The target was a TetR family transcriptional regulator from Pseudomonas.

Target sequence: MAFDRTQQLEQALLAVIAAATKMGVSSDALCAEAVGGLMADRNWQWSLSEHKHGAADEIEEALTKYLLAGVAKSPPTYRESPLL

Starting antibody Fv, numbered sequentially along each chain: VH: EVQLVQSGAEVKKPGESLKISCKGSGYDITSRLIGWVRQMPGEGLEWLGIIDPKDSLTKYSPSFQGQVTISVDKSINTAYLHWSSLKASDTAMYFCARMHRYFFYDDETDDDTVPWGQGTLVTVSS VL: EIQMTQSPSTLSASVGDRVTITCRASQSIGNYLAWYQQKPGKAPKLLIYKASILQSGVPSRFSASGSGTEFTLTISGLQPDDFATYYCQQDSISSWAFGQGTKVEIK

Computed backbone of the complex, before any changes:
Amino acid sequence: MAFDRTQQLEQALLAVIAAATKMGVSSDALCAEAVGGLMADRNWQWSLSEHKHGAADEIEEALTKYLLAGVAKSPPTYRESPLL
Amino acid sequence: EVQLVQSGAEVKKPGESLKISCKGSGYDITSRLIGWVRQMPGEGLEWLGIIDPKDSLTKYSPSFQGQVTISVDKSINTAYLHWSSLKASDTAMYFCARMHRYFFYDDETDDDTVPWGQGTLVTVSS
Amino acid sequence: EIQMTQSPSTLSASVGDRVTITCRASQSIGNYLAWYQQKPGKAPKLLIYKASILQSGVPSRFSASGSGTEFTLTISGLQPDDFATYYCQQDSISSWAFGQGTKVEIK
Repeated sequence: MAFDRTQQLEQALLAVIAAATKMGVSSDALCAEAVGGLMADRNWQWSLSEHKHGAADEIEEALTKYLLAGVAKSPPTYRESPLL
Repeated sequence: EVQLVQSGAEVKKPGESLKISCKGSGYDITSRLIGWVRQMPGEGLEWLGIIDPKDSLTKYSPSFQGQVTISVDKSINTAYLHWSSLKASDTAMYFCARMHRYFFYDDETDDDTVPWGQGTLVTVSS
Repeated sequence: EIQMTQSPSTLSASVGDRVTITCRASQSIGNYLAWYQQKPGKAPKLLIYKASILQSGVPSRFSASGSGTEFTLTISGLQPDDFATYYCQQDSISSWAFGQGTKVEIK
């Protein structure tokens, strides 16, 4: 399916948020700093102005999913696919 | 104008179920979280749960976990509160409300609103 | 779950008074704190979000401050329209815990 990369990127972002939380970094603070960096002139060379709002929206959606679903992920709506 | 419009008042008997609707008007409900709150007569506000309408992920208040179900029908821009078996102590005003945007962009003025539904009075008595 | 405690529970005041309502969170909630006004038979109305930011259309006599565990709402120059019940709320993605409310009554 054409969705594999999008799902992989979402899962990667959720994993980074979860790992930061395990290391003692507030998920709210982490994501707020990231959104602030996307919106400000912070000289991140890889950051493109045309993508800043879309990227910030993805961070908010990931934080929302992380906080509502928790560390256990969203297992009630699908079986973890063993299609390894 | 952005509004949340709830279904009308209901009179119920103990043991009956409840389904309250909350229809978004003037906006796409998938754009913001929706929360449900109740207020028993003469008492304060109690949150019941929060849903992300985009994917139906839900967080319930620990006090109400297992007693209430929150859902969304995106095709009609409507959120629902379900209560499986009512008690007389569930007599209350029930509200839905839209959450404020969580992150504010520093290059735009935030003019987001937090509409509340008008409330649905539910009376549970024999 | 975080406990939100308001004080006082009831406050008697006259038009023109300066009133202050406090809210205490049992754990730090940063600045994720909202203040609401509610009149009998009506839905609550948002006054303040992010602990200190005035919602559009709310009179400038309302102000708020605080972070972490201690927050205040202040009405400078109370008006007849301000006699109502006020609630603080943890305003986060995972919790909407409310304080028990502060009723502001005519003296």

All structures and binding outcomes described here came from computational prediction, and none was measured.

Round 1 combined VH p.Leu57Gln and p.Tyr102Asp with VL p.Tyr32Arg and p.Ile93Ser. VH Leu57 had rested against target Lys65, Leu68 and Ala69, and VL Ile93 against target Leu63, Thr64, Leu67 and Leu68. Both tyrosines had contacted target Asp28, with VH Tyr102 hydrogen-bonding to it and also reaching target Glu60 and Leu63. These substitutions probably left the binder with far lower predicted affinity than the starting design, which was kept. The variant could not be placed reliably. Polar side chains may have suited the leucine-rich target surface poorly.

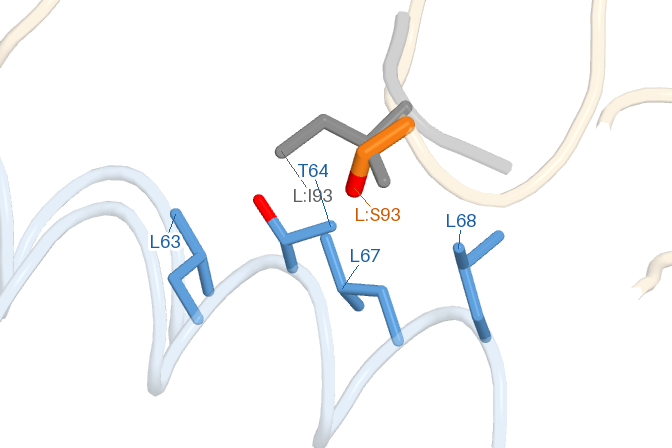
VL p.Ile93Ser on the earlier pose near target Leu63, Thr64, Leu67 and Leu68, with the old side chain gray, the new one orange and target residues blue. Only one of the repeated predictions is pictured each time, with dashes for its possible hydrogen bonds; a bond that most other predictions lack is treated as absent in the text.

Round 2 introduced VH p.Lys54Ile and p.Asp55Gly with VL p.Tyr32His and p.Ile93Phe. In CDR-H2, VH Lys54 had formed a salt bridge with target Glu61, and VH Asp55 had grazed target Lys65. Predicted affinity afterwards stood below that of the best design so far, and no dependable pose emerged. Isoleucine cannot form the salt bridge, a plausible cost that was not separated from the other changes.

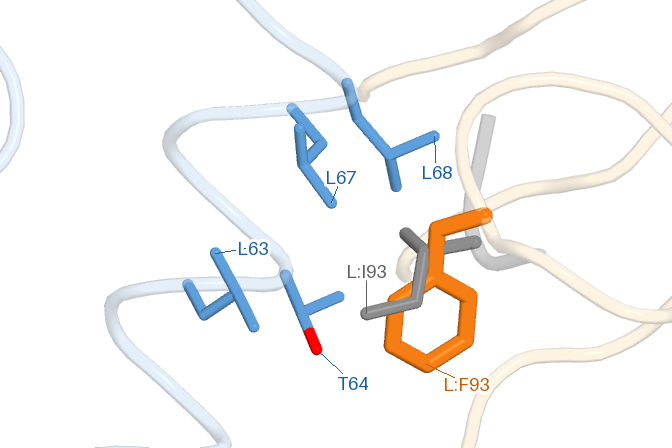
VL p.Ile93Phe with target Leu63, Thr64, Leu67 and Leu68.

Round 3 made VH p.Leu33Ile, p.Leu57Phe, p.Arg101Lys and p.Tyr102Lys. VH Leu33 had lain against target Thr64, and VH Arg101 had only brushed target Asp57. With these substitutions, the binder appeared in the prediction to bind far less tightly. Its position was uncertain. Lysine could complement the acidic target residues around VH position 102, but might not have replaced the ring's broad contact.

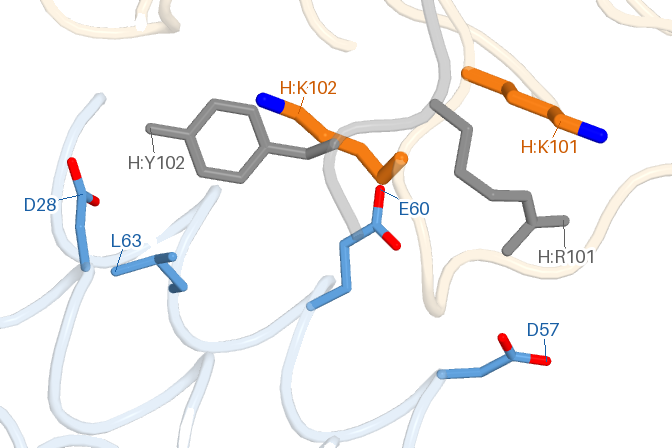
VH p.Tyr102Lys and p.Arg101Lys on the earlier pose, with target Asp28, Asp57, Glu60 and Leu63.

Round 4 tested VH p.Thr58Val alone, at a CDR-H2 position in marginal contact with target Leu68. It probably left the binder holding the target about as tightly in the model, and was not retained. The valine just reached target Val71. Exchanging a hydroxyl for a methyl group evidently mattered little at this edge of the interface.

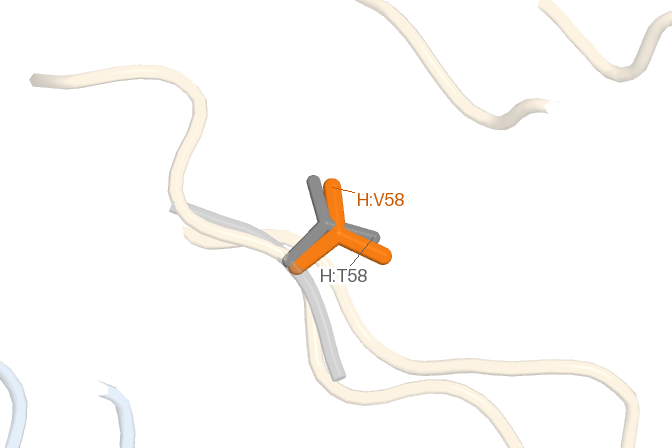
VH p.Thr58Val, with the old binder laid onto the new pose and no target residue close enough to draw.

Round 5 joined VH p.Lys54Leu, p.Leu57Phe and p.Arg101Asn to VL p.Ile93Val. The original residues had supplied the salt bridge to target Glu61, a faint contact with target Asp57 and packing around target Leu68. Computed affinity stood far below that of the best design so far, with no trustworthy placement. Losing a charge pair while resizing two aliphatic side chains may have disrupted the fit.

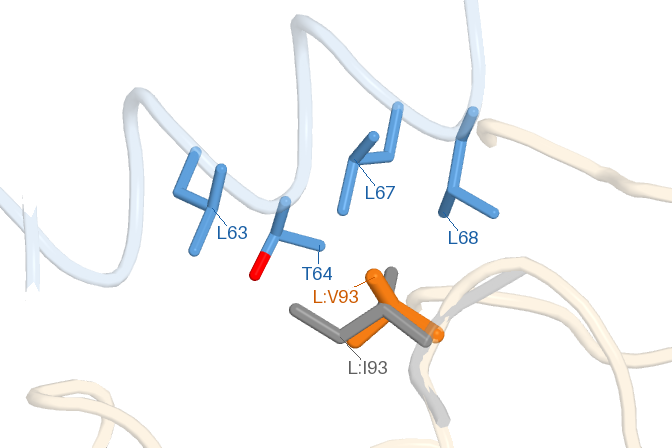
VL p.Ile93Val on the earlier pose, with target Leu63, Thr64, Leu67 and Leu68.

Round 6 comprised VH p.Asp55Pro, p.Arg101Gln and p.Tyr102Glu and VL p.Tyr32Trp. The first two residues had lightly touched target Lys65 and Asp57, respectively, while both tyrosines had met target Asp28. With this set, the binder appeared to bind much more weakly in the model, and its pose was unresolved. A glutamate facing target Asp28 and Glu60 would be repelled, although proline could also have distorted CDR-H2.

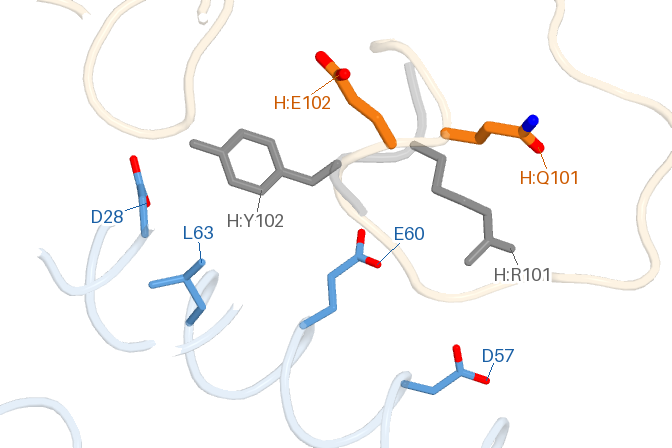
VH p.Tyr102Glu and p.Arg101Gln on the earlier pose, with target Asp28, Asp57, Glu60 and Leu63.

Round 7 brought together VH p.Leu33Glu, p.Leu57Arg and p.Asp106Tyr and VL p.Ile93Leu. The three aliphatic residues had covered the target helix between Leu63 and Ala69, and VH Asp106 had skimmed target Met39 and Ala40. The substitutions probably left predicted binding far weaker, and the starting design remained the best so far. No reliable complex was obtained. Placing charges against a largely nonpolar surface was one possible cause.

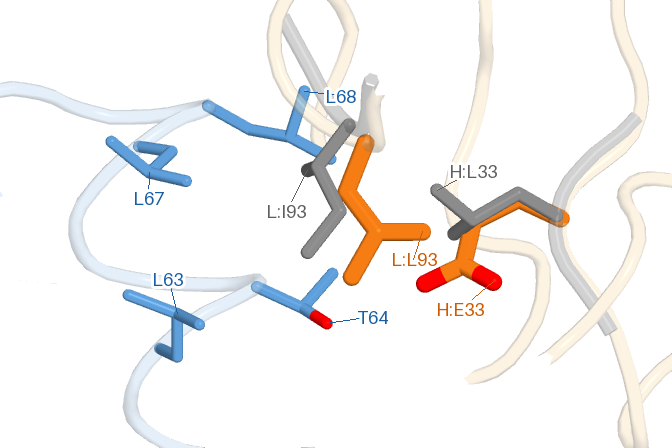
VL p.Ile93Leu and VH p.Leu33Glu on the earlier pose, with target Leu63, Thr64, Leu67 and Leu68.

Round 8 applied VH p.Ser31Lys, p.Thr58Val and p.Tyr105Arg with VL p.Ser94Thr. VH Tyr105, in CDR-H3, had lain against target Val35, Met39, His53 and Ala56 and hydrogen-bonded to target Asp57. VH Ser31 had no stable contact, while VH Thr58 and VL Ser94 had grazed target Leu68 and Leu67, respectively. Predicted affinity stood above that of the best design so far, and all four substitutions were carried forward.

VH Arg105 formed salt bridges with target Asp57 and Glu60, hydrogen-bonded to the target His53 backbone, and still lay along target Met39 and Ala56. VH Lys31 brushed target Glu61, VL Thr94 brushed target Leu67, Leu68 and Val71, and VH Val58 made no lasting contact. Arginine's long stem and charged tip seemed suited to a site that was partly nonpolar and partly acidic.

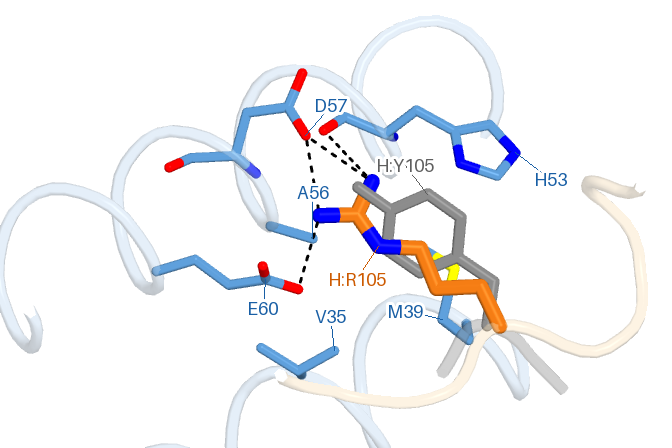
VH p.Tyr105Arg with target Val35, Met39, His53, Ala56, Asp57 and Glu60.

Round 9 reversed one substitution, through VH p.Arg105Tyr, at the residue paired with target Asp57 and Glu60. With tyrosine restored, the binder appeared to bind less tightly in the prediction, so arginine stayed. The tyrosine contacted target Met39, His53 and Ala56 and hydrogen-bonded to target Asp57, but could not form salt bridges. This isolated a contribution from arginine, most likely through charge complementarity.

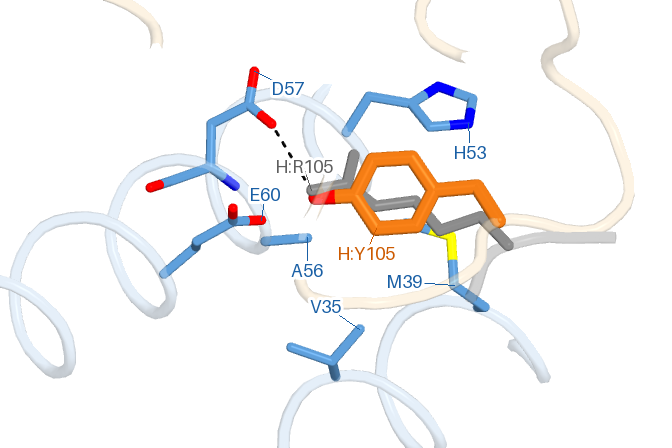
VH p.Arg105Tyr with target Val35, Met39, His53, Ala56, Asp57 and Glu60.

Round 10 combined VH p.Asp55Trp, p.Leu57Trp and p.Arg105Leu with VL p.Thr94Phe. VH Asp55 had touched target Lys65 while lying near the like-charged target Glu10. VH Leu57 and VL Thr94 had both reached target Leu68, and VH Arg105 had held its salt bridges. The changes probably left the binder with much lower computed affinity than the best design so far. No credible pose was found. Leucine removed the favorable charge, and the large rings may have crowded the target helix.

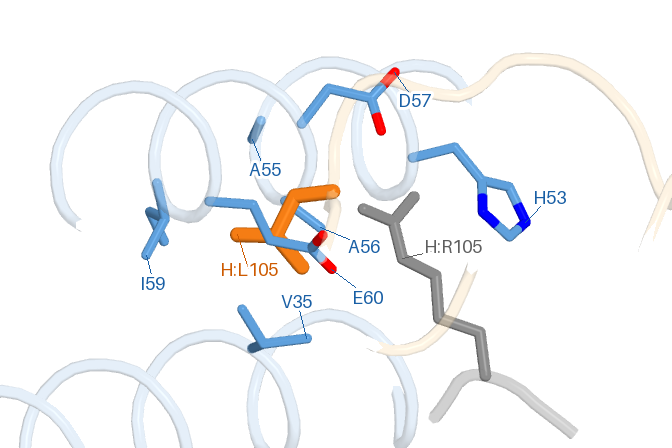
VH p.Arg105Leu on the earlier pose, with target residues including Val35, His53, Asp57 and Glu60.

Round 11 made VH p.Leu33Gln, p.Tyr102Thr and p.Asp107Ser and VL p.Thr94Tyr. VH Leu33 had contacted target Thr64, VH Tyr102 had hydrogen-bonded to target Asp28 and Glu60, VH Asp107 had paired with target Lys52, and VL Thr94 had skirted target Leu67. Modelled affinity stood far below that of the best design so far, and the binder's placement was unreliable. The shorter CDR-H3 side chains plausibly gave up both the bond to target Asp28 and the salt bridge.

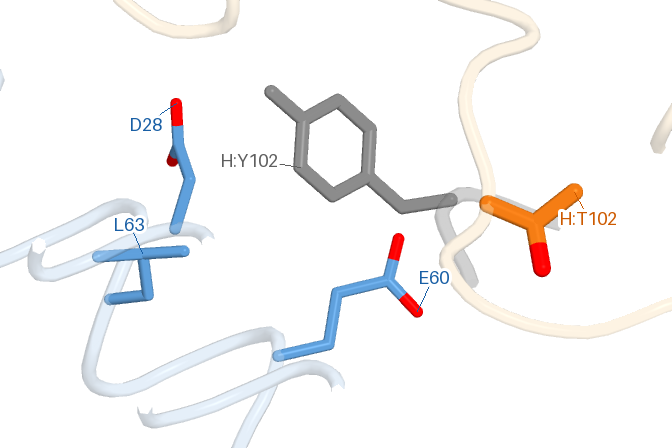
VH p.Tyr102Thr with target Asp28, Glu60 and Leu63.

Round 12 tested VH p.Phe103Tyr alone. This CDR-H3 phenylalanine had nestled among target Cys31, Ala32, Val35, Glu60 and Leu63, with a backbone hydrogen bond to target Glu60. With the added hydroxyl, the binder appeared to bind less tightly in the model. The pose shifted: the tyrosine only grazed target Glu60, and VH Phe104 took over the contacts with target Cys31, Ala32 and Val35. VH Asp107 lost its salt bridge to target Lys52, and VL Ile93 left target Leu63. The mostly nonpolar pocket seemed to lack room, or a partner, for the hydroxyl.

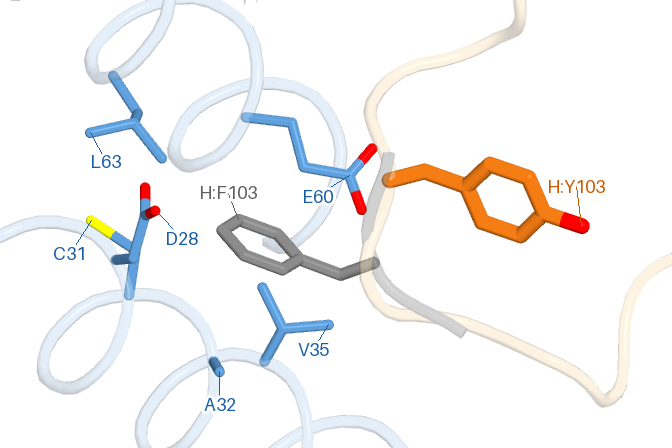
VH p.Phe103Tyr with target Asp28, Cys31, Ala32, Val35, Glu60 and Leu63.

Round 13 examined VL p.Ile93Phe alone, where the CDR-L3 isoleucine had covered target Leu63, Thr64, Leu67 and Leu68. It probably left the binder with lower predicted affinity than the best design so far. The ring kept these contacts apart from target Leu68. VH Leu57 lost target Lys65, and VH Tyr102 lost target Leu63 and its hydrogen bond to target Asp28, which VL Tyr32 bonded to instead. The bulkier side chain may have displaced its neighbors, suggesting that shape mattered here as well as hydrophobicity.

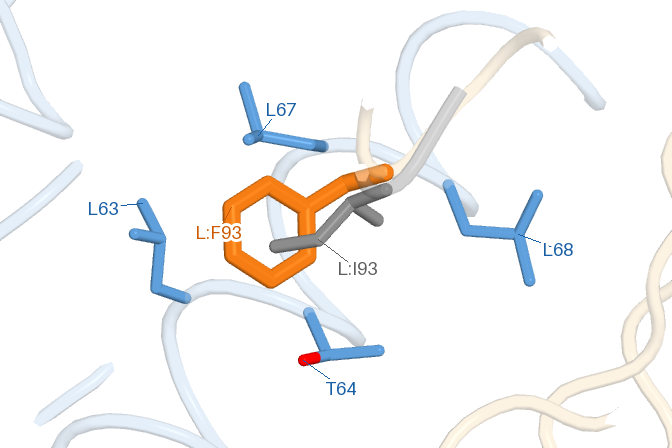
VL p.Ile93Phe with target Leu63, Thr64, Leu67 and Leu68.

Round 14 introduced VH p.Asp52Trp, at a CDR-H2 residue that had touched only target Thr64. Predicted affinity stood above that of the best design so far, and the substitution was carried forward. The tryptophan spread across target Glu61, Thr64 and Leu68. Its broad ring probably buried more of the helix, and removing a negative charge near target Glu61 may also have helped.

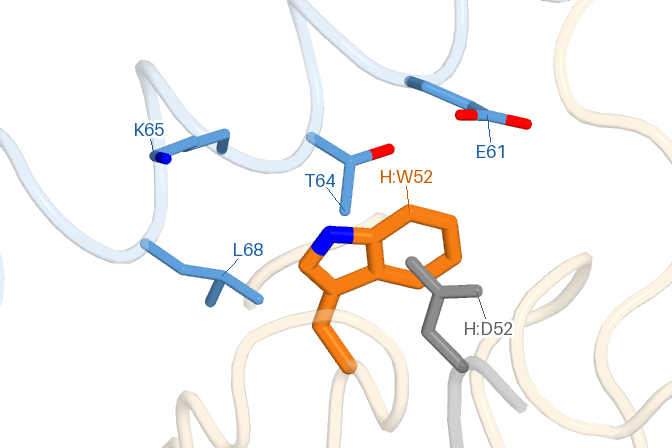
VH p.Asp52Trp with target Glu61, Thr64, Lys65 and Leu68.

Round 15 combined VH p.Met99Pro, p.Glu108Asp and p.Thr109Ser with VL p.Tyr32Ser. The three CDR-H3 residues had no steady contact with the target, whereas VL Tyr32 had leaned on and hydrogen-bonded to target Asp28. With these substitutions, the binder appeared to bind more tightly in the prediction, and all four were kept.

None of the new residues engaged the target consistently. VH Tyr102 gained packing against target Glu60, and VL Thr94 gained packing against target Leu68 as VL Ile93 lost it. VH Arg105 also lost its salt bridge to target Glu60. These contacts did not explain the improvement, although a change in the preferred shape of CDR-H3 was possible.

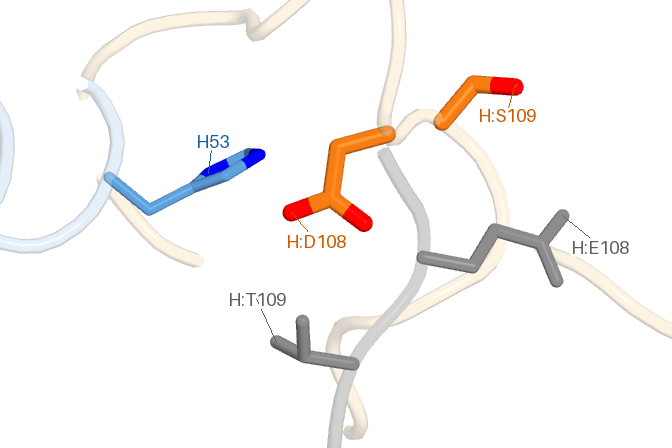
VH p.Glu108Asp and p.Thr109Ser near target His53, with the old binder laid onto the new pose.

Round 16 applied VH p.Thr113Leu with VL p.Ser32Tyr, p.Ile93Val and p.Thr94Ala. The first two positions had no regular contact, while VL Ile93 had covered target Leu63, Thr64 and Leu67, and VL Thr94 target Leu67, Leu68 and Val71. The set probably left predicted binding far weaker than that of the best design so far.

In a shifted pose, VL Val93 reached only target Leu67 and Leu68, VL Ala94 made no steady contact, and VL Tyr32 brushed target Asp28. VH Arg105 regained its salt bridge to target Glu60 but lost its hydrogen bonds to target His53, and VH Asp107 parted from target Lys52. Shortening both CDR-L3 side chains may have loosened the binder's seating.

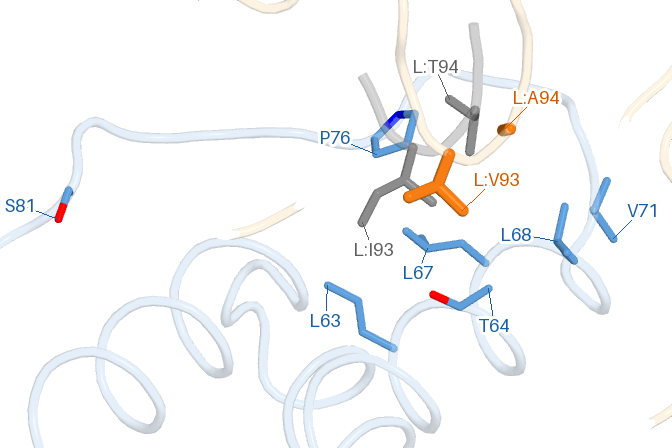
VL p.Ile93Val and p.Thr94Ala with target residues including Leu63, Thr64, Leu67, Leu68 and Val71.

Round 17 comprised VH p.Leu33Pro and p.Asp108Asn and VL p.Ile93Phe and p.Thr94Glu. VH Leu33 had touched target Thr64, the VL pair had covered the target helix from Leu63 to Val71, and VH Asp108 had no stable partner. Computed affinity stood far below that of the best design so far.

The binder moved, leaving VH Pro33 and Asn108 without steady contact, VL Phe93 on target Thr64 and Leu67, and VL Glu94 just reaching target Ala72. VH Trp52 lost target Glu61 and Lys65, and VH Lys54 lost a salt bridge to target Glu10. Phenylalanine had already been unfavorable alone, and glutamate probably suited the nonpolar patch poorly.

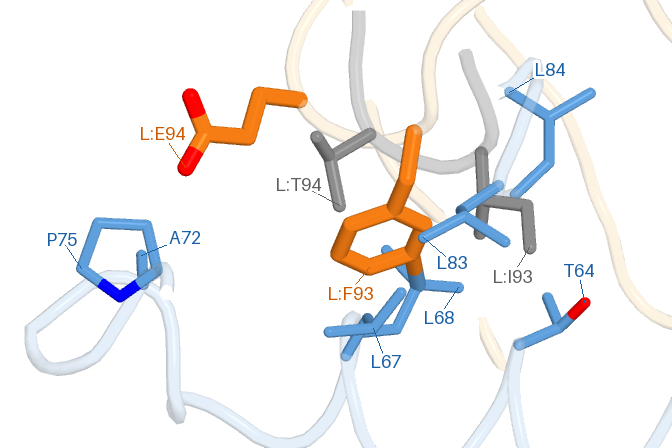
VL p.Ile93Phe and p.Thr94Glu with target residues including Thr64, Leu67, Leu68 and Ala72.

Round 18 made VH p.Leu57Phe, p.Tyr102Gly and p.Arg105Gly and VL p.Ser92Tyr. VH Leu57 had contacted target Lys65, Leu68 and Ala69, VH Tyr102 had bonded to target Asp28 and Glu60, and VH Arg105 to target His53 and Asp57. VL Ser92 had no consistent contact. With these substitutions, the binder appeared to bind far less tightly in the model, and could not be positioned with confidence. The glycines removed two extensively engaged side chains and probably made CDR-H3 more flexible.

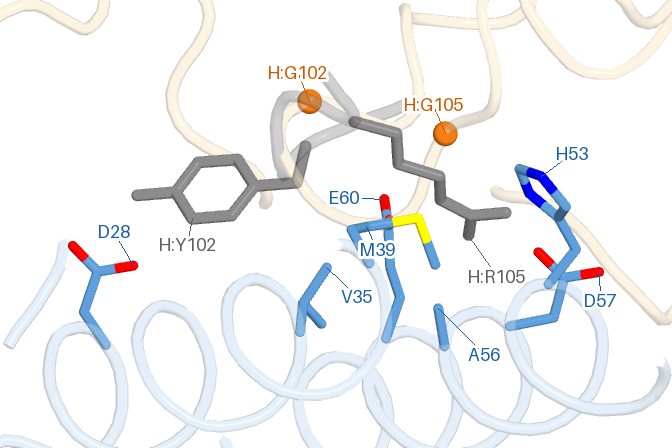
VH p.Arg105Gly and p.Tyr102Gly on the earlier pose, with target residues including Asp28, Met39, His53, Asp57 and Glu60.

The best design overall came from round 15, with a confidently modelled interface and predicted binding far stronger than at the start. It carried VH p.Ser31Lys, p.Asp52Trp, p.Thr58Val, p.Met99Pro, p.Tyr105Arg, p.Glu108Asp and p.Thr109Ser, and VL p.Tyr32Ser and p.Ser94Thr.

Final sequences: VH: EVQLVQSGAEVKKPGESLKISCKGSGYDITKRLIGWVRQMPGEGLEWLGIIWPKDSLVKYSPSFQGQVTISVDKSINTAYLHWSSLKASDTAMYFCARPHRYFFRDDDSDDDTVPWGQGTLVTVSS VL: EIQMTQSPSTLSASVGDRVTITCRASQSIGNSLAWYQQKPGKAPKLLIYKASILQSGVPSRFSASGSGTEFTLTISGLQPDDFATYYCQQDSITSWAFGQGTKVEIK

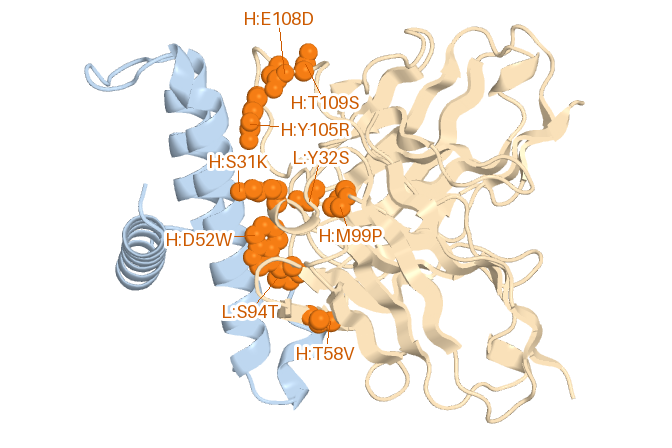
The final complex, with the target pale blue, the binder pale orange and side chains that differ from the start as orange spheres.

The predictions favored close nonpolar packing on the target's helices, bordered by complementary charges. Single substitutions supported phenylalanine at VH 103 among target Cys31, Ala32, Val35 and Leu63, arginine at VH 105 beside target His53 and Asp57, tryptophan at VH 52 over target Glu61 to Leu68, and isoleucine at VL 93 against target Leu63, Thr64 and Leu67.

Other preferences were less certain because they came from combined changes. These were VH Tyr102 at target Asp28 and Glu60, VH Leu33 at target Thr64, and VH Leu57 and VL Thr94 around target Leu68. They also included salt bridges from VH Lys54 to target Glu10 and Glu61, VH Asp55 to target Lys65, and VH Asp107 to target Lys52.

The predictions disfavored a hydroxyl on the VH 103 ring, an aromatic residue at VL 93 and loss of the positive charge at VH 105. Combinations that shortened the main contact residues, put charges on the leucine-rich patch or replaced several close contacts at once were also best avoided.